Fitting a nanobody to a DUF6916 protein

A phenylalanine sat on a strand of the target, a DUF6916 domain-containing protein from Phyllobacteriaceae, with side chains from a nanobody's CDR1 and CDR2 loops gathered around it. That structure, like every structure and binding outcome here, was computed rather than measured.

The target sequence: MVSAADFERAAGSVFTVSAGGRRFSLELTQVRRIEASPRDGGGFTLLFKGPGDVRLPQAIYHFTGDTIADDIFIVPVSVDASGYHYEAVFN

The starting nanobody: EVQLVESGGGLVQPGRSLTLSCAASGSSISNAAMGWYRQAPGKQRELVAAIWGSQRHYADSVKGRFTISRDNAKNSIYLQMNSLRPEDTALYYCARSEPFDPDTRYWGQGTQVTVSS

Predicted structure:
Amino acid sequence: MVSAADFERAAGSVFTVSAGGRRFSLELTQVRRIEASPRDGGGFTLLFKGPGDVRLPQAIYHFTGDTIADDIFIVPVSVDASGYHYEAVFN
Amino acid sequence: EVQLVESGGGLVQPGRSLTLSCAASGSSISNAAMGWYRQAPGKQRELVAAIWGSQRHYADSVKGRFTISRDNAKNSIYLQMNSLRPEDTALYYCARSEPFDPDTRYWGQGTQVTVSS
């Protein structure tokens, strides 16, 4: 079971994100704690940034970083000059 | 032969509540991401809410008003819609997304929600 603290320690790092034999690199750019969450250890939101030339559909992906391996549901929420941005909400 | 059947739509006044149900058959929902999408006339289908494991996602326009839930024993998901607004008027679809296969999604036929005075 991953926690906000686990991801806070990994903030700024790049995760290998994979599904169906395809691989992508997403940078964890932000961890935001959720006030008054029923989740054990508190709820949190993750923001990831990926390349601007590929849009990952909302889906469940395998995430592998230096210290964390987990399956995470992400949703594309915006795109700008730095790339596509994705959100995962643990609440 | 995955099948998803939505129910519970209807005509309601602004400010009221409605609960949508989606019964799945042909496969268990316990290992899939499930969601509610909606499409208003002339607009693209948009994600309203999704649930997978301990993760839940809501569109900004419905946060605090809508709640998604799952009952694995009934192989069903629900959308509790509170404080309904005319802009929530849409055809609401249940969807199943296969884990780790972003190209595969199954859809129901949809249930109409109309919020009008």

The phenylalanine was target Phe73, numbering each chain sequentially rather than by an antibody scheme. Every swap was made in the nanobody, on the best design so far, which I'll call the template.

The first variant changed histidine 57 to tryptophan in CDR2. The histidine had rested against target Val75 and hydrogen-bonded to Glu87. Taken alone, this swap was predicted to bind far more tightly, and the variant became the template. Tryptophan kept both contacts and also lay against Glu87, though binder Arg56 lost a backbone bond to target Val89. The larger ring probably covered more surface while still donating a hydrogen bond.

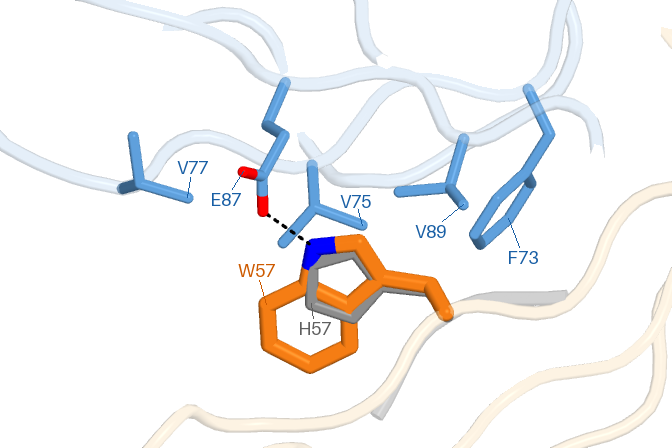
Histidine 57 (gray) to tryptophan (orange), with target Phe73, Val75 and Glu87 in blue. Each close-up shows one of several predicted models, with close polar atoms joined by dashes; the discussion ignores those that don't recur across predictions.

Next came alanine 33 to leucine in CDR1 with glutamine 55 to aspartate in CDR2. Alanine had touched target Ile60 and Phe73, and glutamine Phe73 and Phe90. Predicted affinity improved, and both swaps were carried forward. Leucine added target Ala59, while aspartate formed a salt bridge with Arg39 and a hydrogen bond to Asn91's backbone. The charge pairing may have helped, but neither swap was isolated.

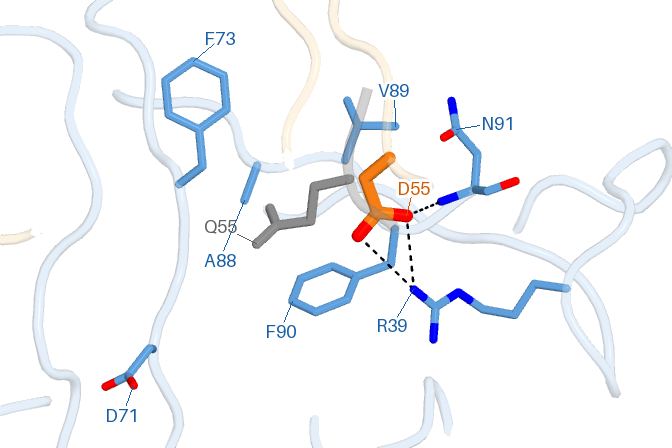
Glutamine 55 to aspartate, with target Arg39, Phe90 and Asn91.

Another variant combined tryptophan 52 to phenylalanine with aspartate 55 to glutamine, both in CDR2. Tryptophan had leaned on target Ile60, and aspartate had held Arg39, Phe90 and Asn91. If I had to sum up the prediction, it'd be far worse. Phenylalanine touched target Ile60 and Phe73, while glutamine traded the salt bridge for bonds to the backbones of Asp71 and Phe73. The smaller ring, the lost charge or both could have been responsible.

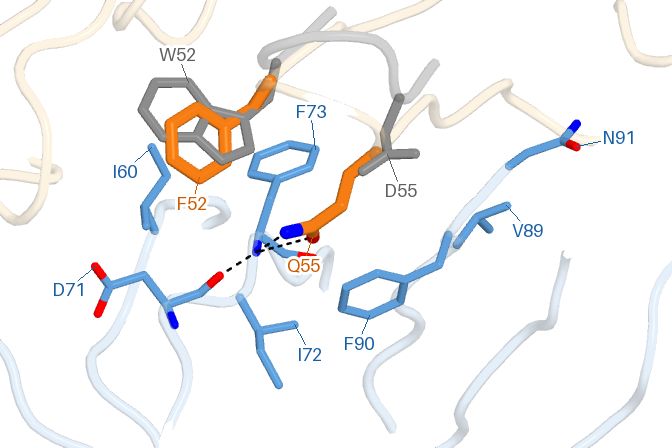
Tryptophan 52 to phenylalanine and aspartate 55 to glutamine, with target Ile60, Asp71 and Phe73.

Aspartate 55 to tyrosine and tryptophan 57 to phenylalanine replaced the partners of target Arg39 and Glu87. Taken together, they were expected to bind much less tightly than the template. Both new rings met target Phe73, but the salt bridge and the Glu87 hydrogen bond were gone. Aromatic contact apparently could not make up for them.

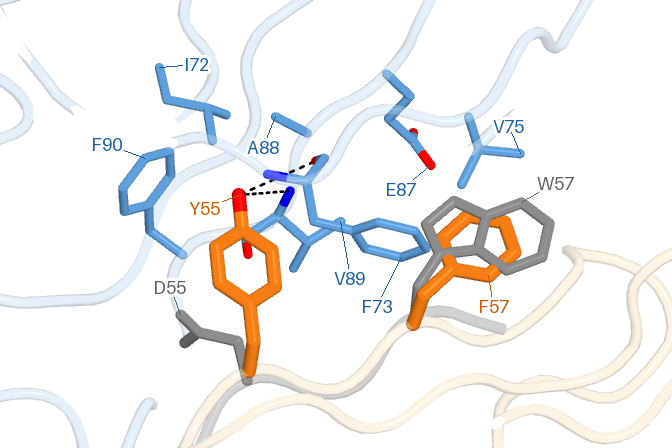
Aspartate 55 to tyrosine and tryptophan 57 to phenylalanine, with target Phe73, Val75 and Glu87.

Aspartate 55 to glutamine returned, now with arginine 56 to isoleucine. Both old residues had hydrogen-bonded to target Asn91, the arginine through its own backbone. Computed affinity was essentially unaltered, and the template stayed. Glutamine bonded to the target backbone at Asp71 and Phe73, and isoleucine only grazed Val89. The salt bridge thus seemed dispensable in this setting, casting suspicion on the earlier phenylalanine at binder position 52.

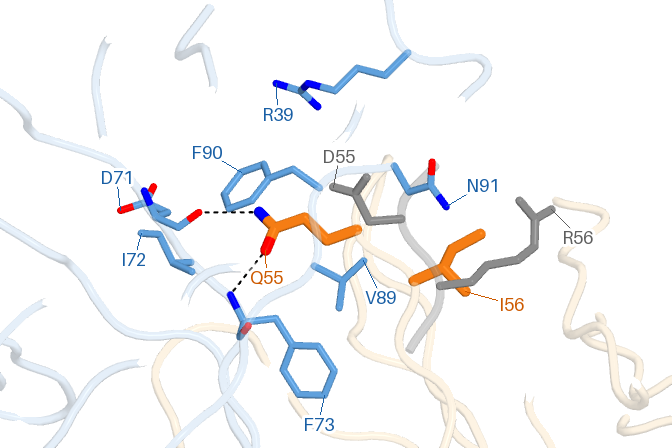
Aspartate 55 to glutamine and arginine 56 to isoleucine, with target Arg39, Phe73 and Val89.

The next variant paired leucine 33 to alanine with glycine 53 to arginine in CDR2. Leucine had touched target Ala59, Ile60 and Phe73, while glycine had no lasting partner. In a word, the prediction was better, and this became the template. Alanine kept target Ile60 and Phe73, and binder Tyr37 settled against target Gln58, but arginine found no consistent contact. The contacts did not clearly explain the gain.

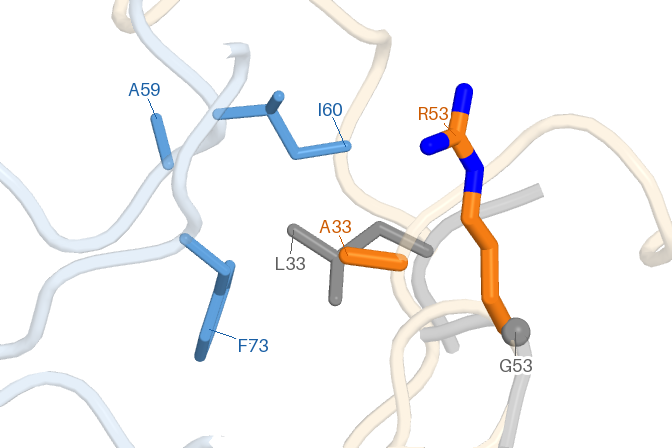
Leucine 33 to alanine and glycine 53 to arginine, with target Ala59, Ile60 and Phe73.

In CDR3, phenylalanine 100 to tryptophan enlarged a ring nestled among target Ile60, Tyr61, His62 and Asp71. On its own, the swap was modelled to bind far less tightly. The backbone bonds to target Gly20 and Ile60 survived and a hydrogen bond to Asp71 appeared, but packing against Ile60 was lost. The double ring probably fitted this spot poorly.

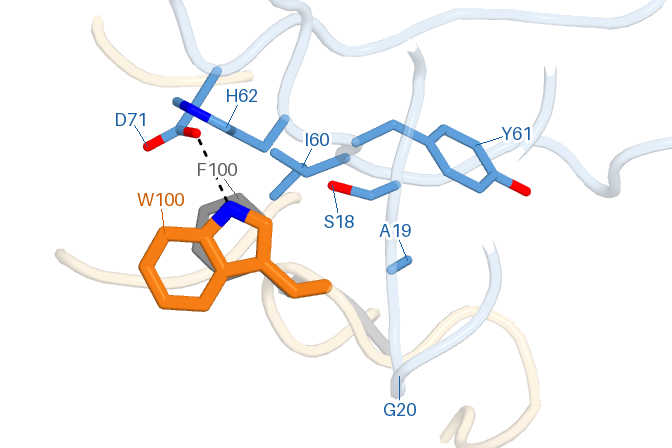
Phenylalanine 100 to tryptophan, with target Ile60, Tyr61, His62 and Asp71.

Tryptophan 52 to tyrosine came with aspartate 103 to tyrosine in CDR3. Tryptophan had covered target Ile60 and Phe73, and aspartate had formed a salt bridge with Arg22. Predicted affinity was compromised. Binder Tyr52 kept the same partners, whereas Tyr103 lay against target Pro57 without the bridge. Losing that charge pair was a plausible cause, though the smaller ring at 52 may have contributed.

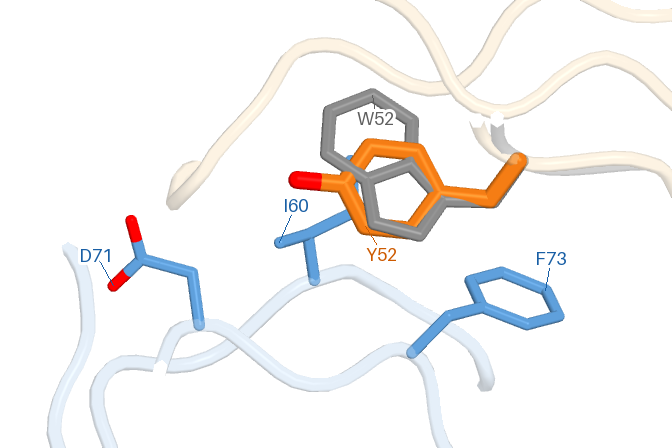
Tryptophan 52 to tyrosine, with target Ile60, Asp71 and Phe73.

Alanine 50 to methionine in CDR2 and aspartate 103 to leucine altered contacts with target Phe73 and Arg22, respectively. Put briefly, the computed result was much worse. Methionine still touched Phe73, but leucine had no stable partner, and binder Ala33 lost contact with target Phe73. Crowding around that ring may have compounded the missing salt bridge.

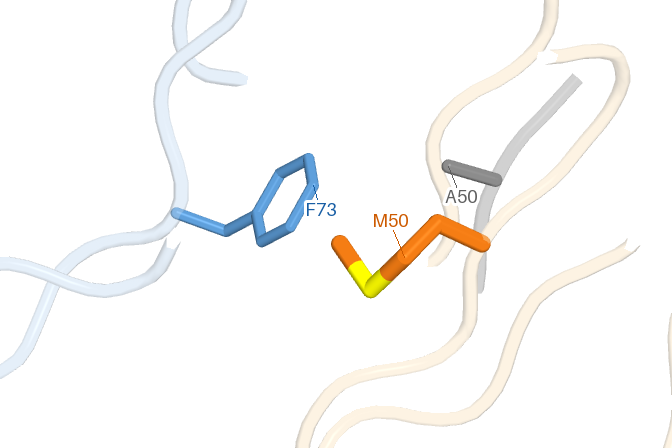
Alanine 50 to methionine, with target Phe73.

Then came phenylalanine 100 to lysine with aspartate 103 to tryptophan, replacing the ring beside target Ile60 and the charge facing Arg22. Together, they were predicted to bind less tightly than the template. Lysine retained only the backbone bond to target Gly20, while tryptophan spread over Arg22, Phe24 and Pro57. That new surface apparently did not repay the lost packing and charge pairing.

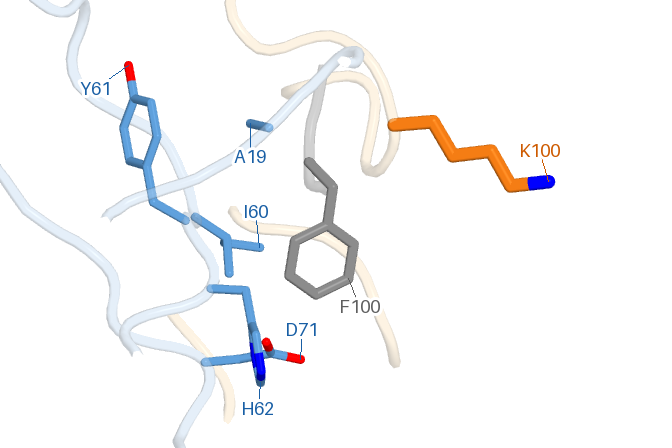
Phenylalanine 100 to lysine, with target Ile60, Tyr61 and His62.

Aspartate 55 to tryptophan changed a residue then touching target Arg39, Val89, Phe90 and Asn91. Modelled affinity was severely compromised. Tryptophan lay across target Asp71, Ile72, Phe73 and Phe90 with none of aspartate's polar bonds, and binder Ala33 and Trp52 both lost target Phe73. Its bulk probably disturbed its neighbours.

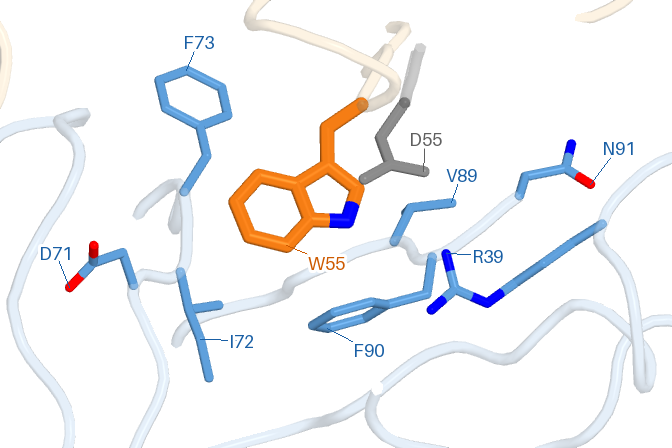
Aspartate 55 to tryptophan, with target Arg39, Phe73 and Phe90.

Tryptophan 57 to methionine put a flexible chain where the ring had met target Val75 and Glu87. My summary of this prediction would be far worse. Methionine reached target Val75, Ala88 and Val89 but not Glu87, suggesting that hydrophobic contact alone was insufficient.

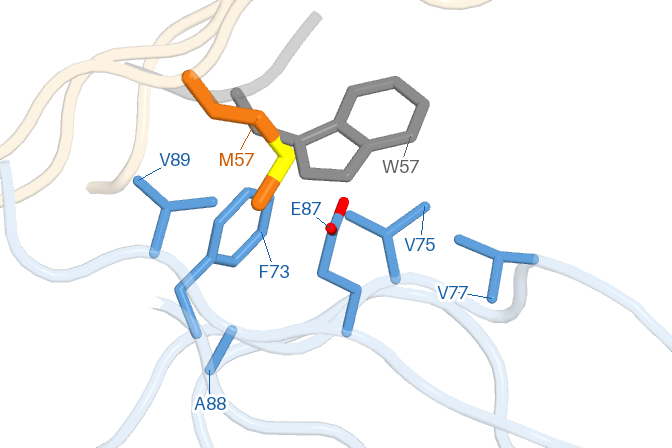
Tryptophan 57 to methionine, with target Val75, Glu87 and Val89.

Tryptophan 57 to tyrosine offered the same target pair, Val75 and Glu87, a different polar ring. By itself, it was expected to bind much less tightly. Tyrosine kept only Val75. Its hydroxyl could donate a hydrogen bond in principle, but was presumably poorly placed for Glu87.

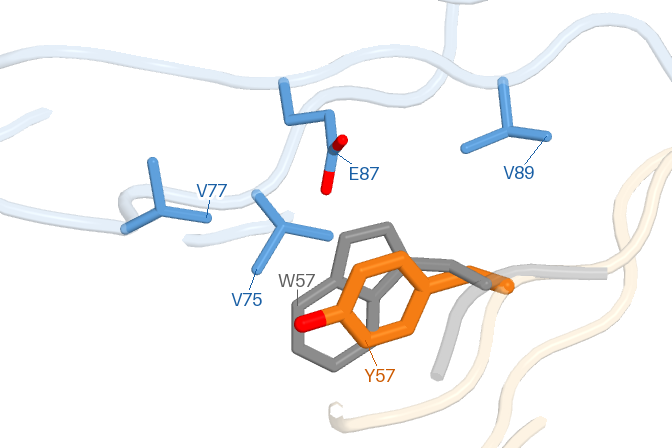
Tryptophan 57 to tyrosine, with target Val75, Val77 and Glu87.

Alanine 33 to tryptophan was paired with arginine 105 to leucine in CDR3. Alanine had touched target Ile60 and Phe73, and arginine had hydrogen-bonded to Gln58's backbone. Predicted affinity fell sharply. Tryptophan gained no new partners, leucine made no lasting contact, and binder Tyr37 stopped resting against target Gln58. Excess bulk, the lost bond or both may have been to blame.

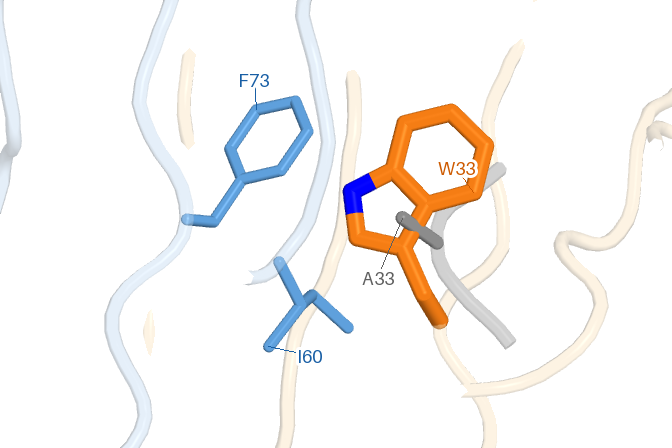
Alanine 33 to tryptophan, with target Ile60 and Phe73.

Aspartate 55 to tryptophan was also tried with proline 99 to tyrosine in CDR3. Aspartate had paired with target Arg39, and proline had sat against Ile60. In short, the prediction was far worse. The nanobody could not be placed reliably, so no contacts could explain it, though the swap at 55 had already fared badly alone.

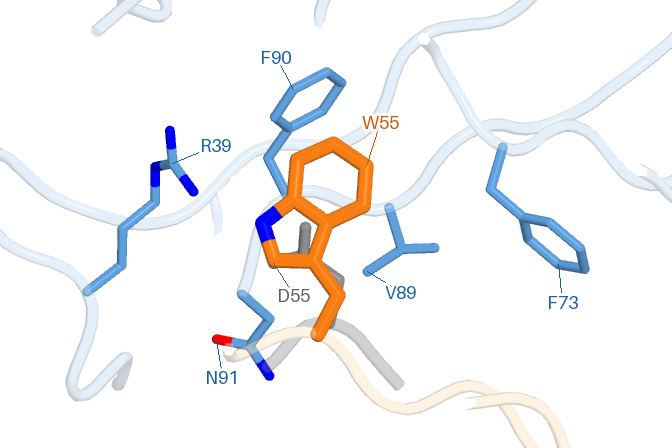
Aspartate 55 to tryptophan, with target Arg39, Val89 and Asn91.

Serine 54 to threonine added a methyl group to a CDR2 residue that only brushed target Asn91. Expected affinity was about unchanged, and the template stayed. Threonine made the same glancing contact, so the methyl probably had little to act on.

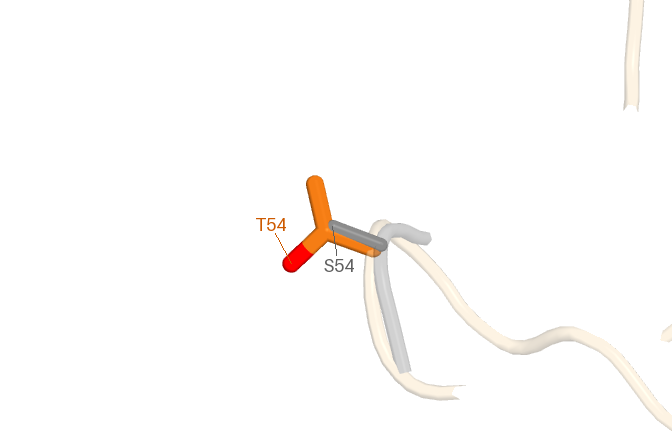
Serine 54 to threonine, with no target residue close enough to draw.

The best design overall was the sixth variant, which differed from the start by glycine 53 to arginine, glutamine 55 to aspartate and histidine 57 to tryptophan. It was predicted to bind far better than the starting nanobody, with a confidently modelled interface.

Its sequence: EVQLVESGGGLVQPGRSLTLSCAASGSSISNAAMGWYRQAPGKQRELVAAIWRSDRWYADSVKGRFTISRDNAKNSIYLQMNSLRPEDTALYYCARSEPFDPDTRYWGQGTQVTVSS

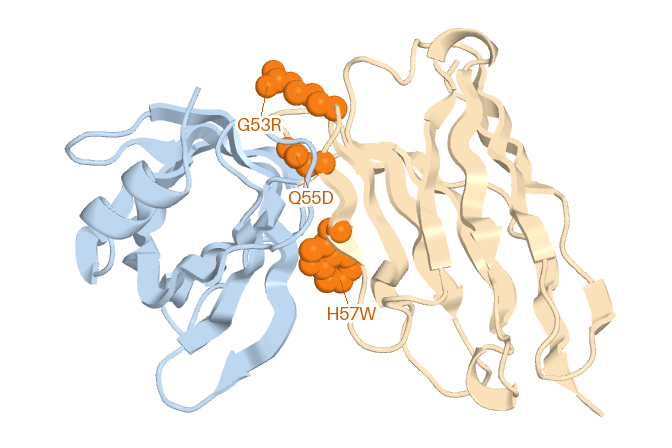
The whole final complex, with the target pale blue, the nanobody pale orange and side chains that differ from the start as orange spheres.

The predictions favored a binder that covered the target's hydrophobic Ile60, Phe73 and Val75 while meeting the charged residues nearby. The clearest preference was tryptophan at binder position 57, combining a broad ring with a hydrogen bond to target Glu87. At binder position 100, they favored phenylalanine, fitted against target Ile60, Tyr61 and His62. Aspartates at binder positions 55 and 103 suited target Arg39 and Arg22, although glutamine at 55 was tolerated in one pairing and 103 was never changed alone.

More tentatively, since the evidence came from paired swaps, they favored keeping the binder's Ala33 and Ala50 small, its Trp52 over target Ile60 and Phe73, and its Arg105 bonded to target Gln58. The things to avoid were bulky rings at binder position 55, tryptophan at 100, and trading polar bonds for extra hydrophobic surface.